Scientist: The target is a DUF7352 domain-containing protein from Gammaproteobacteria: MIAMKTLHKFEVPLGSEGVDIELPQENTVRKVEYVVSVHTIFMWIEVEANAVLCDDKSKHHFRAYKTGDGIPEEAIHVGSAVDQYLPDAYHVYRTGPVN

The starting design is a 94-residue minibinder: SLATKRLMKKVRNLQENYKKAGLIKTKSDLIDLWNLIAVSAAVLVMMDPELKADEVLKGLLDLARSFAKEVGIKATEEDYADFARRFNYYVSLQ

Backbone model:
Amino acid sequence: MIAMKTLHKFEVPLGSEGVDIELPQENTVRKVEYVVSVHTIFMWIEVEANAVLCDDKSKHHFRAYKTGDGIPEEAIHVGSAVDQYLPDAYHVYRTGPVN
Amino acid sequence: SLATKRLMKKVRNLQENYKKAGLIKTKSDLIDLWNLIAVSAAVLVMMDPELKADEVLKGLLDLARSFAKEVGIKATEEDYADFARRFNYYVSLQ
Repeated sequence: MIAMKTLHKFEVPLGSEGVDIELPQENTVRKVEYVVSVHTIFMWIEVEANAVLCDDKSKHHFRAYKTGDGIPEEAIHVGSAVDQYLPDAYHVYRTGPVN
Repeated sequence: SLATKRLMKKVRNLQENYKKAGLIKTKSDLIDLWNLIAVSAAVLVMMDPELKADEVLKGLLDLARSFAKEVGIKATEEDYADFARRFNYYVSLQ
């Protein structure tokens, strides 16, 4: 049996609406990057390869916060992206799973 | 086979979820999705003796072609050959 991992790529909007993503139980956010040319946050989430096509997924909410934003107490930080040309930073947090 | 048909349903569900989430905008996005499918399907073929690699690959290529048309992204025959080669590579690792 081959045990392999792979990476999903997702976008996180810059606004307060966030994004809902269905993910396997075992998942790890490995990278958050702000890409200036497309004005978008990208997020790479590692999963087991055999979980990509599983039916047993749960919904997670991801939202970007800026300096000074109020962040819910239960939210968990998953990564930050700094614009190297400006003092702007985006901090991505998750909440979940939800049904 | 029934096992293959069930796997194709799971692949179709993943394709639909990516489409609904707005994750397929360019050919690069489509190829990224194919790479995910290739590694995952190959692992499942190795785990389930009822799944035959050649039958699974044929189904995967059919879905890849129909999905590219559905999302309006033109892929080349070389792109489909690369997808097949990637799937076969992972299957061959055993």

How does it sit?

Colleague: Mainly on its first two helices. Binder Lys10, Val11, Leu14, Ser40 and Leu44 gather around target Leu53. Binder Tyr18 and Lys25 reach His8 and Glu11 on a target strand, while the binder's last helix lies by target Met4. Every structure and change in binding here is computed, with no confirmation by measurement.

Scientist: Take binder serine 40 to phenylalanine, leucine 44 to valine and tyrosine 90 to asparagine. Ser40 hydrogen-bonds to target Ala49's backbone, Leu44 meets target Leu53, and Tyr90 target Met4. Would binding be worse or better?

Colleague: Far worse, by prediction, with no reliable pose. A ring may not fit Ser40's space, though the other replacements could also hurt.

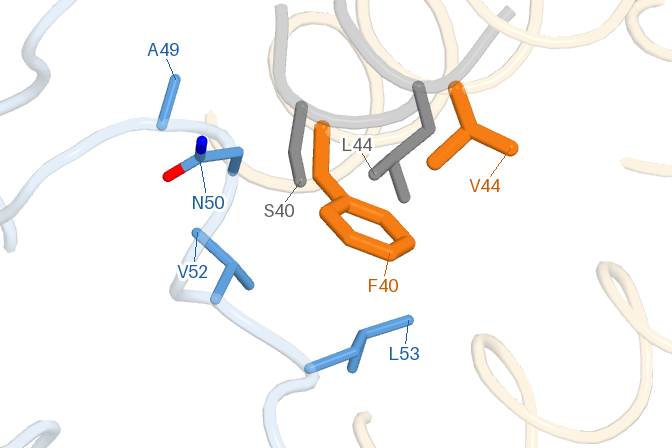
Serine 40 to phenylalanine and leucine 44 to valine near target Ala49, Val52 and Leu53, with old side chains gray, new ones orange and target residues blue. Throughout, dashed lines are the polar contacts of just the one model drawn; some don't hold up in repeat predictions, and the text doesn't count them.

Scientist: Lysine 25 to glutamate and methionine 47 to glutamate? Lys25 forms a salt bridge with target Glu11; Met47 grazes target Asn50. A stronger binder than the parent sequence, or a weaker one?

Colleague: Neither; predicted binding is about equivalent. Glu25 sits near the like charge of target Glu11, while Glu47 contacts target Met1 and hydrogen-bonds to Asn50. The effects may cancel.

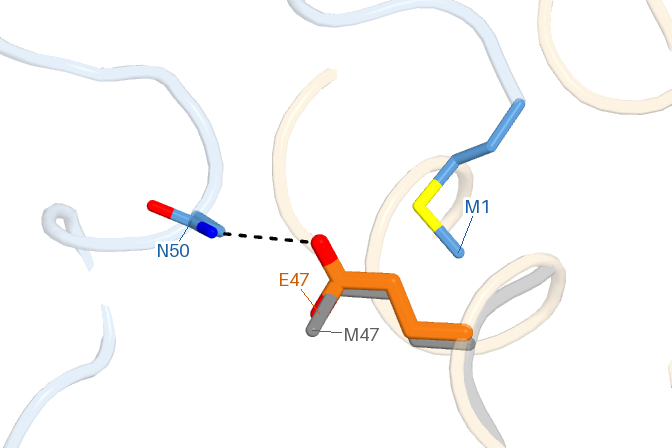
Methionine 47 to glutamate, with target Met1 and Asn50.

Scientist: Aspartate 29 to glutamate and leucine 36 to aspartate? Asp29 brushes target Lys9, and Leu36 rests on target Thr6. Stronger or weaker?

Colleague: Much weaker in the prediction, with no dependable placement. Putting a charge where leucine packed is the likelier cost.

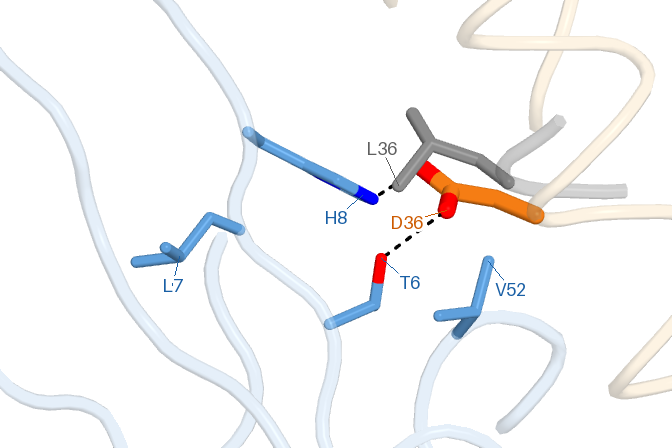
Leucine 36 to aspartate, with target Thr6, Leu7, His8 and Val52.

Scientist: Tyrosine 18 to methionine, leucine 36 to glutamine and valine 43 to phenylalanine? Tyr18 hydrogen-bonds to target His8, Leu36 meets target Thr6, and Val43 target Asn50. Worse or better?

Colleague: Predicted worse. Met18 still touches target His8 but loses the hydrogen bond. Gln36 makes one there, and Phe43 reaches target Met1 as well as Asn50. Perhaps these cannot compensate for the lost tyrosine and leucine.

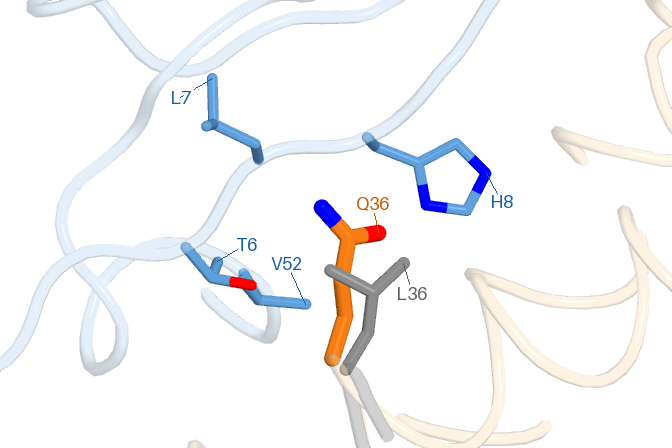
Leucine 36 to glutamine, with target Thr6, His8 and Val52.

Scientist: Valine 39 to glutamine and leucine 93 to valine? Val39 nestles against target Met4, Thr6 and Ala49; Leu93 skims Met4. Is this variant a stronger or weaker binder?

Colleague: A far weaker one, as modelled, with no convincing pose. A longer, polar side chain probably suits Val39's niche poorly.

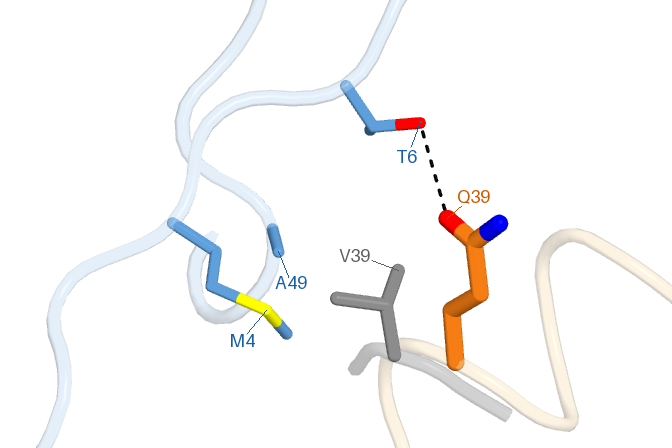
Valine 39 to glutamine, with target Met4, Thr6 and Ala49.

Scientist: Leucine 14 to phenylalanine and leucine 36 to phenylalanine, where the leucines meet target Leu53 and Thr6 respectively? Stronger or weaker?

Colleague: Predicted weaker, and the placement is uncertain. Both sites stay hydrophobic, so ring size or shape may be the difficulty.

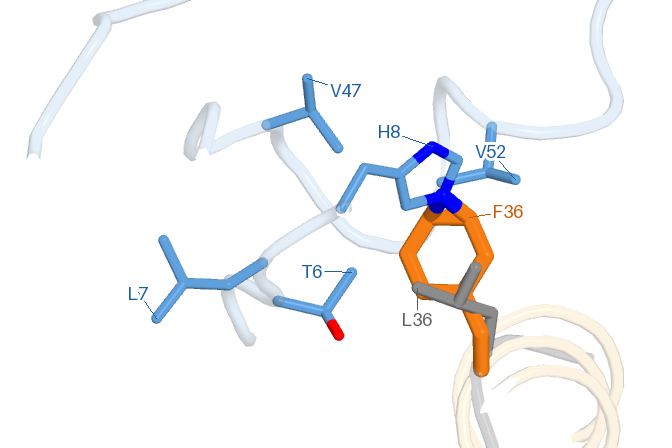
Leucine 36 to phenylalanine, with target Thr6, His8, Val47 and Val52.

Scientist: Asparagine 17 to phenylalanine and alanine 21 to histidine? Asn17 just reaches target Glu22, and Ala21 has no lasting contact. Worse or better?

Colleague: Far better, by prediction, so this becomes the parent sequence. Phe17 lies against target Phe10 and Ile21, and His21 brushes target Val19 and Asp20. Covering that hydrophobic strand surface plausibly helps, though neither replacement is isolated. The gain comes despite losing binder Asp32's salt bridge to target Lys9 and Ser40's hydrogen bond.

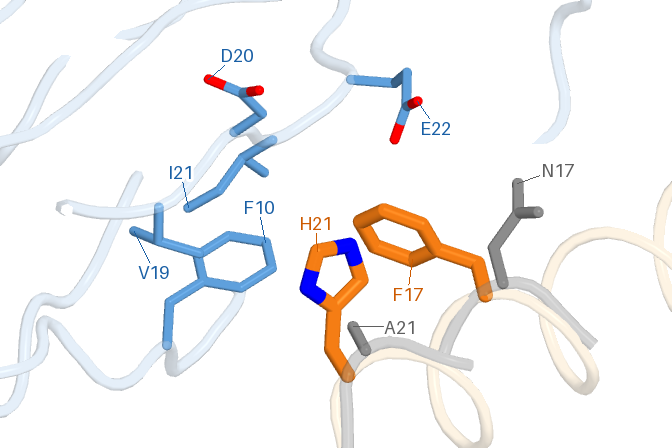
Asparagine 17 to phenylalanine and alanine 21 to histidine, with target Phe10, Val19, Asp20 and Ile21.

Scientist: Valine 11 to isoleucine, phenylalanine 17 to asparagine and serine 40 to valine? Val11 and Ser40 touch target Leu53, and Phe17 covers target Phe10 and Ile21. A stronger or weaker binder?

Colleague: A much weaker one, as computed. Asn17 makes no steady contact. Val40 keeps serine's packing, but Ile11 only grazes target Leu53 and binder Leu44 loses it. Poorer packing in both regions may add up.

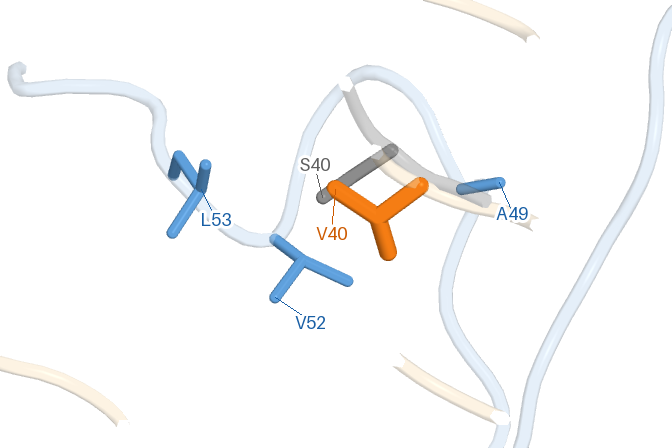
Serine 40 to valine, with target Ala49, Val52 and Leu53.

Scientist: Lysine 25 to alanine and methionine 46 to phenylalanine? Lys25 pairs with target Glu11, and Met46 skims target Ile2. Stronger or weaker?

Colleague: Predicted weaker. Ala25 loses contact, and Phe46 leans on target Met1. That packing may not repay the missing salt bridge.

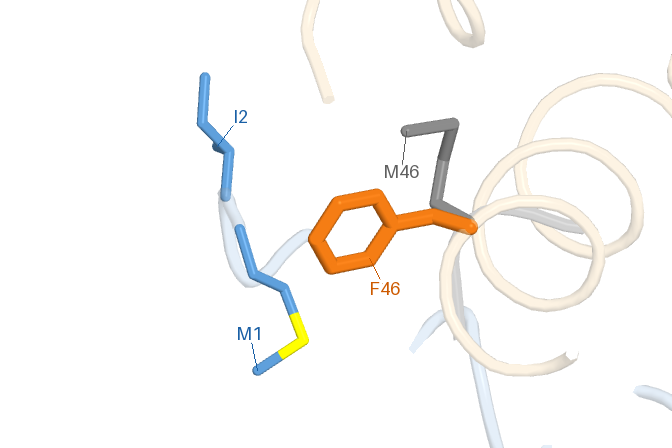
Methionine 46 to phenylalanine, with target Met1 and Ile2.

Scientist: Threonine 4 to isoleucine and methionine 47 to glutamate? Thr4 has no steady target contact; Met47 now rests on target Asn50. Worse or better?

Colleague: Predicted better, and both carry forward. Glu47 again contacts target Met1 and hydrogen-bonds to Asn50, this time with binder Lys25 intact. That polar pairing may explain the gain, though Ile4, still off the target, could help indirectly.

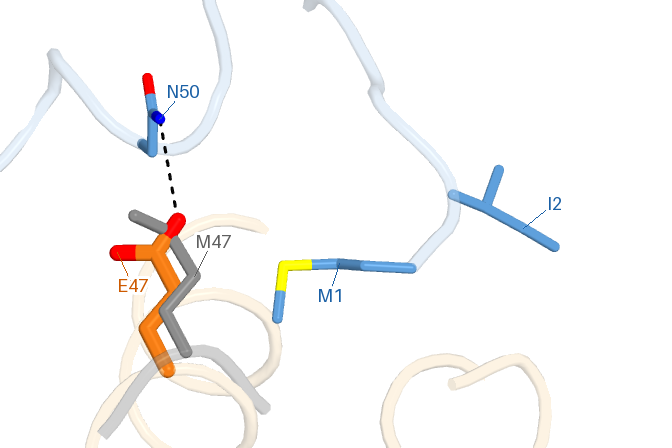
Methionine 47 to glutamate, with target Met1, Ile2 and Asn50.

Scientist: Leucine 23 to arginine, leucine 44 to arginine and alanine 64 to leucine? Leu23 meets target Phe10, Leu44 meets target Leu53, and Ala64 has no stable contact. A stronger or weaker binder?

Colleague: A weaker one, as modelled, despite new salt bridges elsewhere. Arg23 only brushes target Glu11 and Phe42, Arg44 stays on target Leu53, and Leu64 remains clear. Charged side chains probably suit these hydrophobic partners less well.

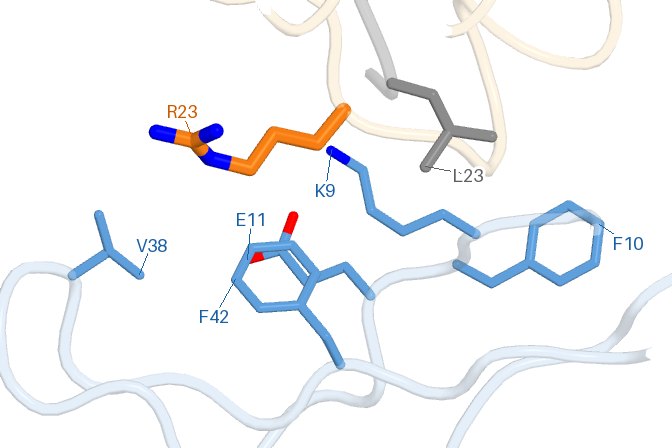
Leucine 23 to arginine, with target Phe10, Glu11 and Phe42.

Scientist: Leucine 23 to arginine with threonine 26 to serine? Leu23 lies on target Phe10; Thr26 has no steady contact. Stronger or weaker?

Colleague: Far weaker, by prediction. Arg23 keeps target Phe10 and hydrogen-bonds to Lys9's backbone, while Ser26 stays clear. Binder Leu14 loses target Val52, and Asp32 replaces Asp29 as the binder's partner for target Lys9. The contacts don't readily explain so large a drop.

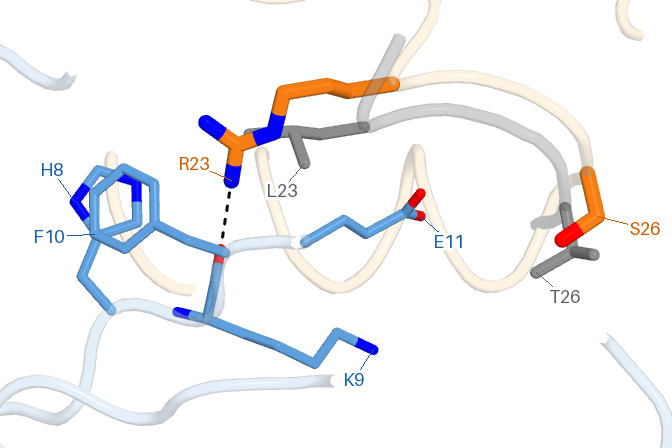
Leucine 23 to arginine and threonine 26 to serine, with target Lys9, Phe10 and Glu11.

Scientist: Lysine 10 to histidine, leucine 36 to isoleucine and methionine 46 to valine? Lys10 touches target Leu53, Leu36 target Thr6 and His8, and Met46 grazes target Met1. Worse or better?

Colleague: Predicted better, giving a new parent sequence. His10 lies against target Leu53 and Cys54 and hydrogen-bonds to Asp55. Ile36 keeps target His8, and Val46 withdraws. Binder Leu7 reaches target Leu53 and Ser40 regains its hydrogen bond, suggesting a snugger fit around the target's short helix.

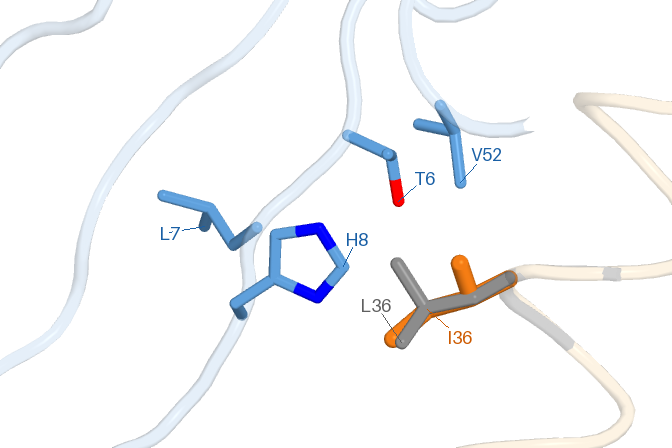
Leucine 36 to isoleucine, with target Thr6, His8 and Val52.

Scientist: Asparagine 13 to arginine, tyrosine 18 to alanine and valine 39 to alanine? Asn13 brushes target Asp55, Tyr18 hydrogen-bonds to target His8, and Val39 meets target Met4. A stronger or weaker binder?

Colleague: A far weaker one in the prediction, with no trustworthy pose. The alanines probably remove too much packing, along with tyrosine's hydrogen bond.

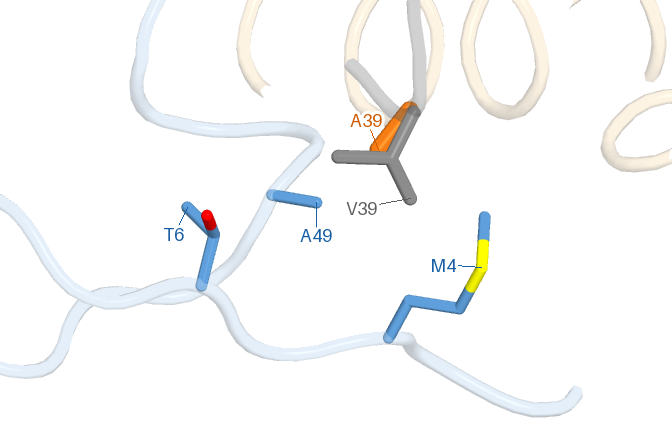
Valine 39 to alanine, with target Met4, Thr6 and Ala49.

Scientist: Histidine 10 to arginine and isoleucine 36 to leucine? His10 touches target Leu53, Cys54 and Asp55; Ile36 touches target His8. Stronger or weaker?

Colleague: Predicted weaker. Arg10 forms a salt bridge with target Asp55 but loses Cys54, and Leu36 regains target Thr6. Binder Leu7's contact and Ser40's hydrogen bond disappear, so close fit may matter more here than charge pairing.

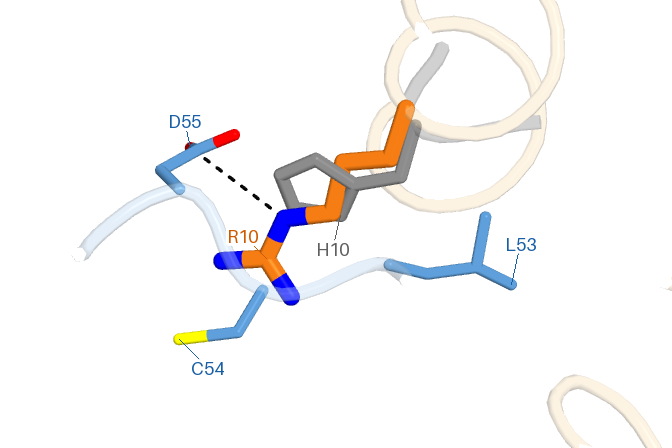
Histidine 10 to arginine, with target Leu53, Cys54 and Asp55.

Scientist: Leucine 7 to valine and phenylalanine 17 to glutamate? Leu7 meets target Leu53, and Phe17 target Phe10 and Ile21. Worse or better?

Colleague: Neither, by prediction, so the parent sequence stays. Val7 loses contact, Glu17 lies against target Glu22, and binder Leu14 leaves target Val52 and Leu53. Binder His21 gains a hydrogen bond to target Asp20's backbone, which may compensate. So the ring at 17 seems dispensable here, and His21 may share credit for the earlier gain.

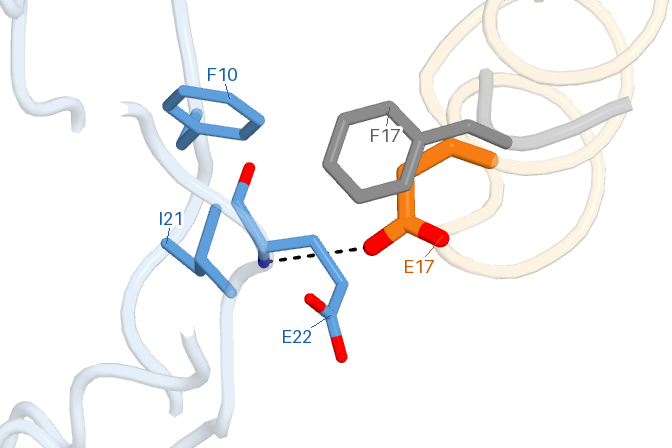
Phenylalanine 17 to glutamate, with target Phe10, Ile21 and Glu22.

Scientist: Lysine 25 to alanine, alanine 41 to glutamate and leucine 93 to glutamine? Lys25 pairs with target Glu11, Ala41 skims target Leu53, and Leu93 has no lasting contact. A stronger or weaker binder?

Colleague: A much weaker one, as computed, with no reliable placement. Losing the salt bridge while putting a charge beside target Leu53 could be responsible.

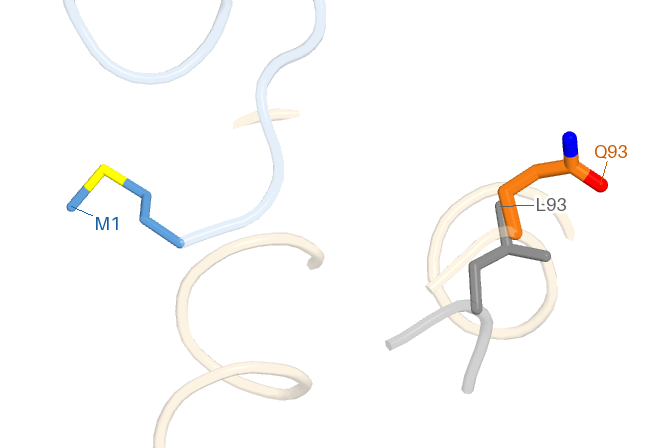
Leucine 93 to glutamine, with target Met1.

Scientist: Leucine 14 to phenylalanine and serine 40 to aspartate? Both original residues touch target Val52 and Leu53, and Ser40 hydrogen-bonds to target Ala49's backbone. Stronger or weaker?

Colleague: Predicted far weaker, with no credible pose. The ring may crowd the site, and aspartate would bring a charge against hydrophobic residues while lacking serine's hydroxyl.

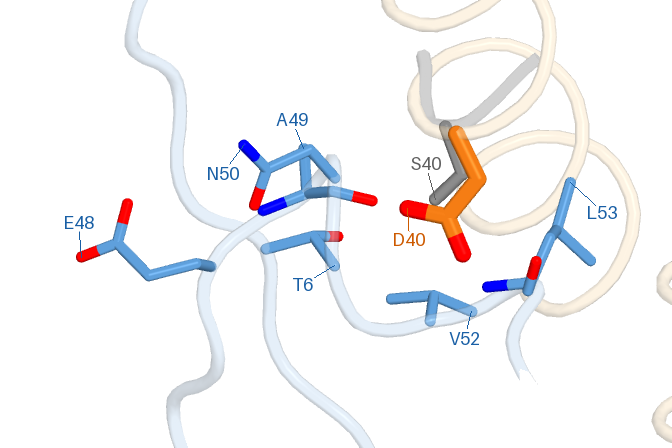
Serine 40 to aspartate, with the variant laid onto the earlier design's pose beside target Ala49, Val52 and Leu53.

Scientist: Which design comes out best overall?

Colleague: The parent sequence carrying Ile4, His10, Phe17, His21, Ile36, Val46 and Glu47. It is predicted to bind far better than the start, with a confidently modelled interface: SLAIKRLMKHVRNLQEFYKKHGLIKTKSDLIDLWNIIAVSAAVLVVEDPELKADEVLKGLLDLARSFAKEVGIKATEEDYADFARRFNYYVSLQ

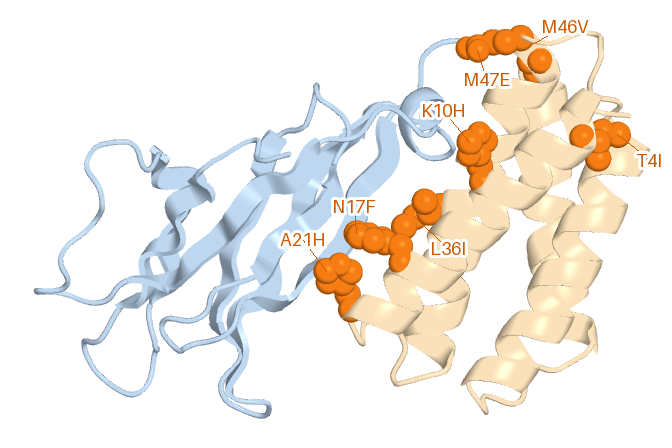
The whole final complex, target pale blue and binder pale orange, with side chains that differ from the start as orange spheres.

Scientist: What does this target want from a binder?

Colleague: The predictions favor aliphatic side chains around target Leu53, from binder Val11, Leu14 and Leu44, with a small hydroxyl at 40 for target Ala49's backbone and histidine at 10 for target Asp55. Along the target's strands, they favor binder Tyr18 and Ile36 at His8, Leu23 at Phe10 and Lys25 opposite Glu11, plus Phe17 with His21, although glutamate is tolerated at 17 in one variant. Binder Val39, Val43 and Tyr90 cover target Met4. Glutamate at 47 looks helpful, though its contacts are not prominent in the final model.

They argue against rings at binder positions 14, 36 and 40, charges at 23, 36, 40 and 44, and shrinking Tyr18 or Val39. Every variant combines replacements, so these single-position preferences remain inferences.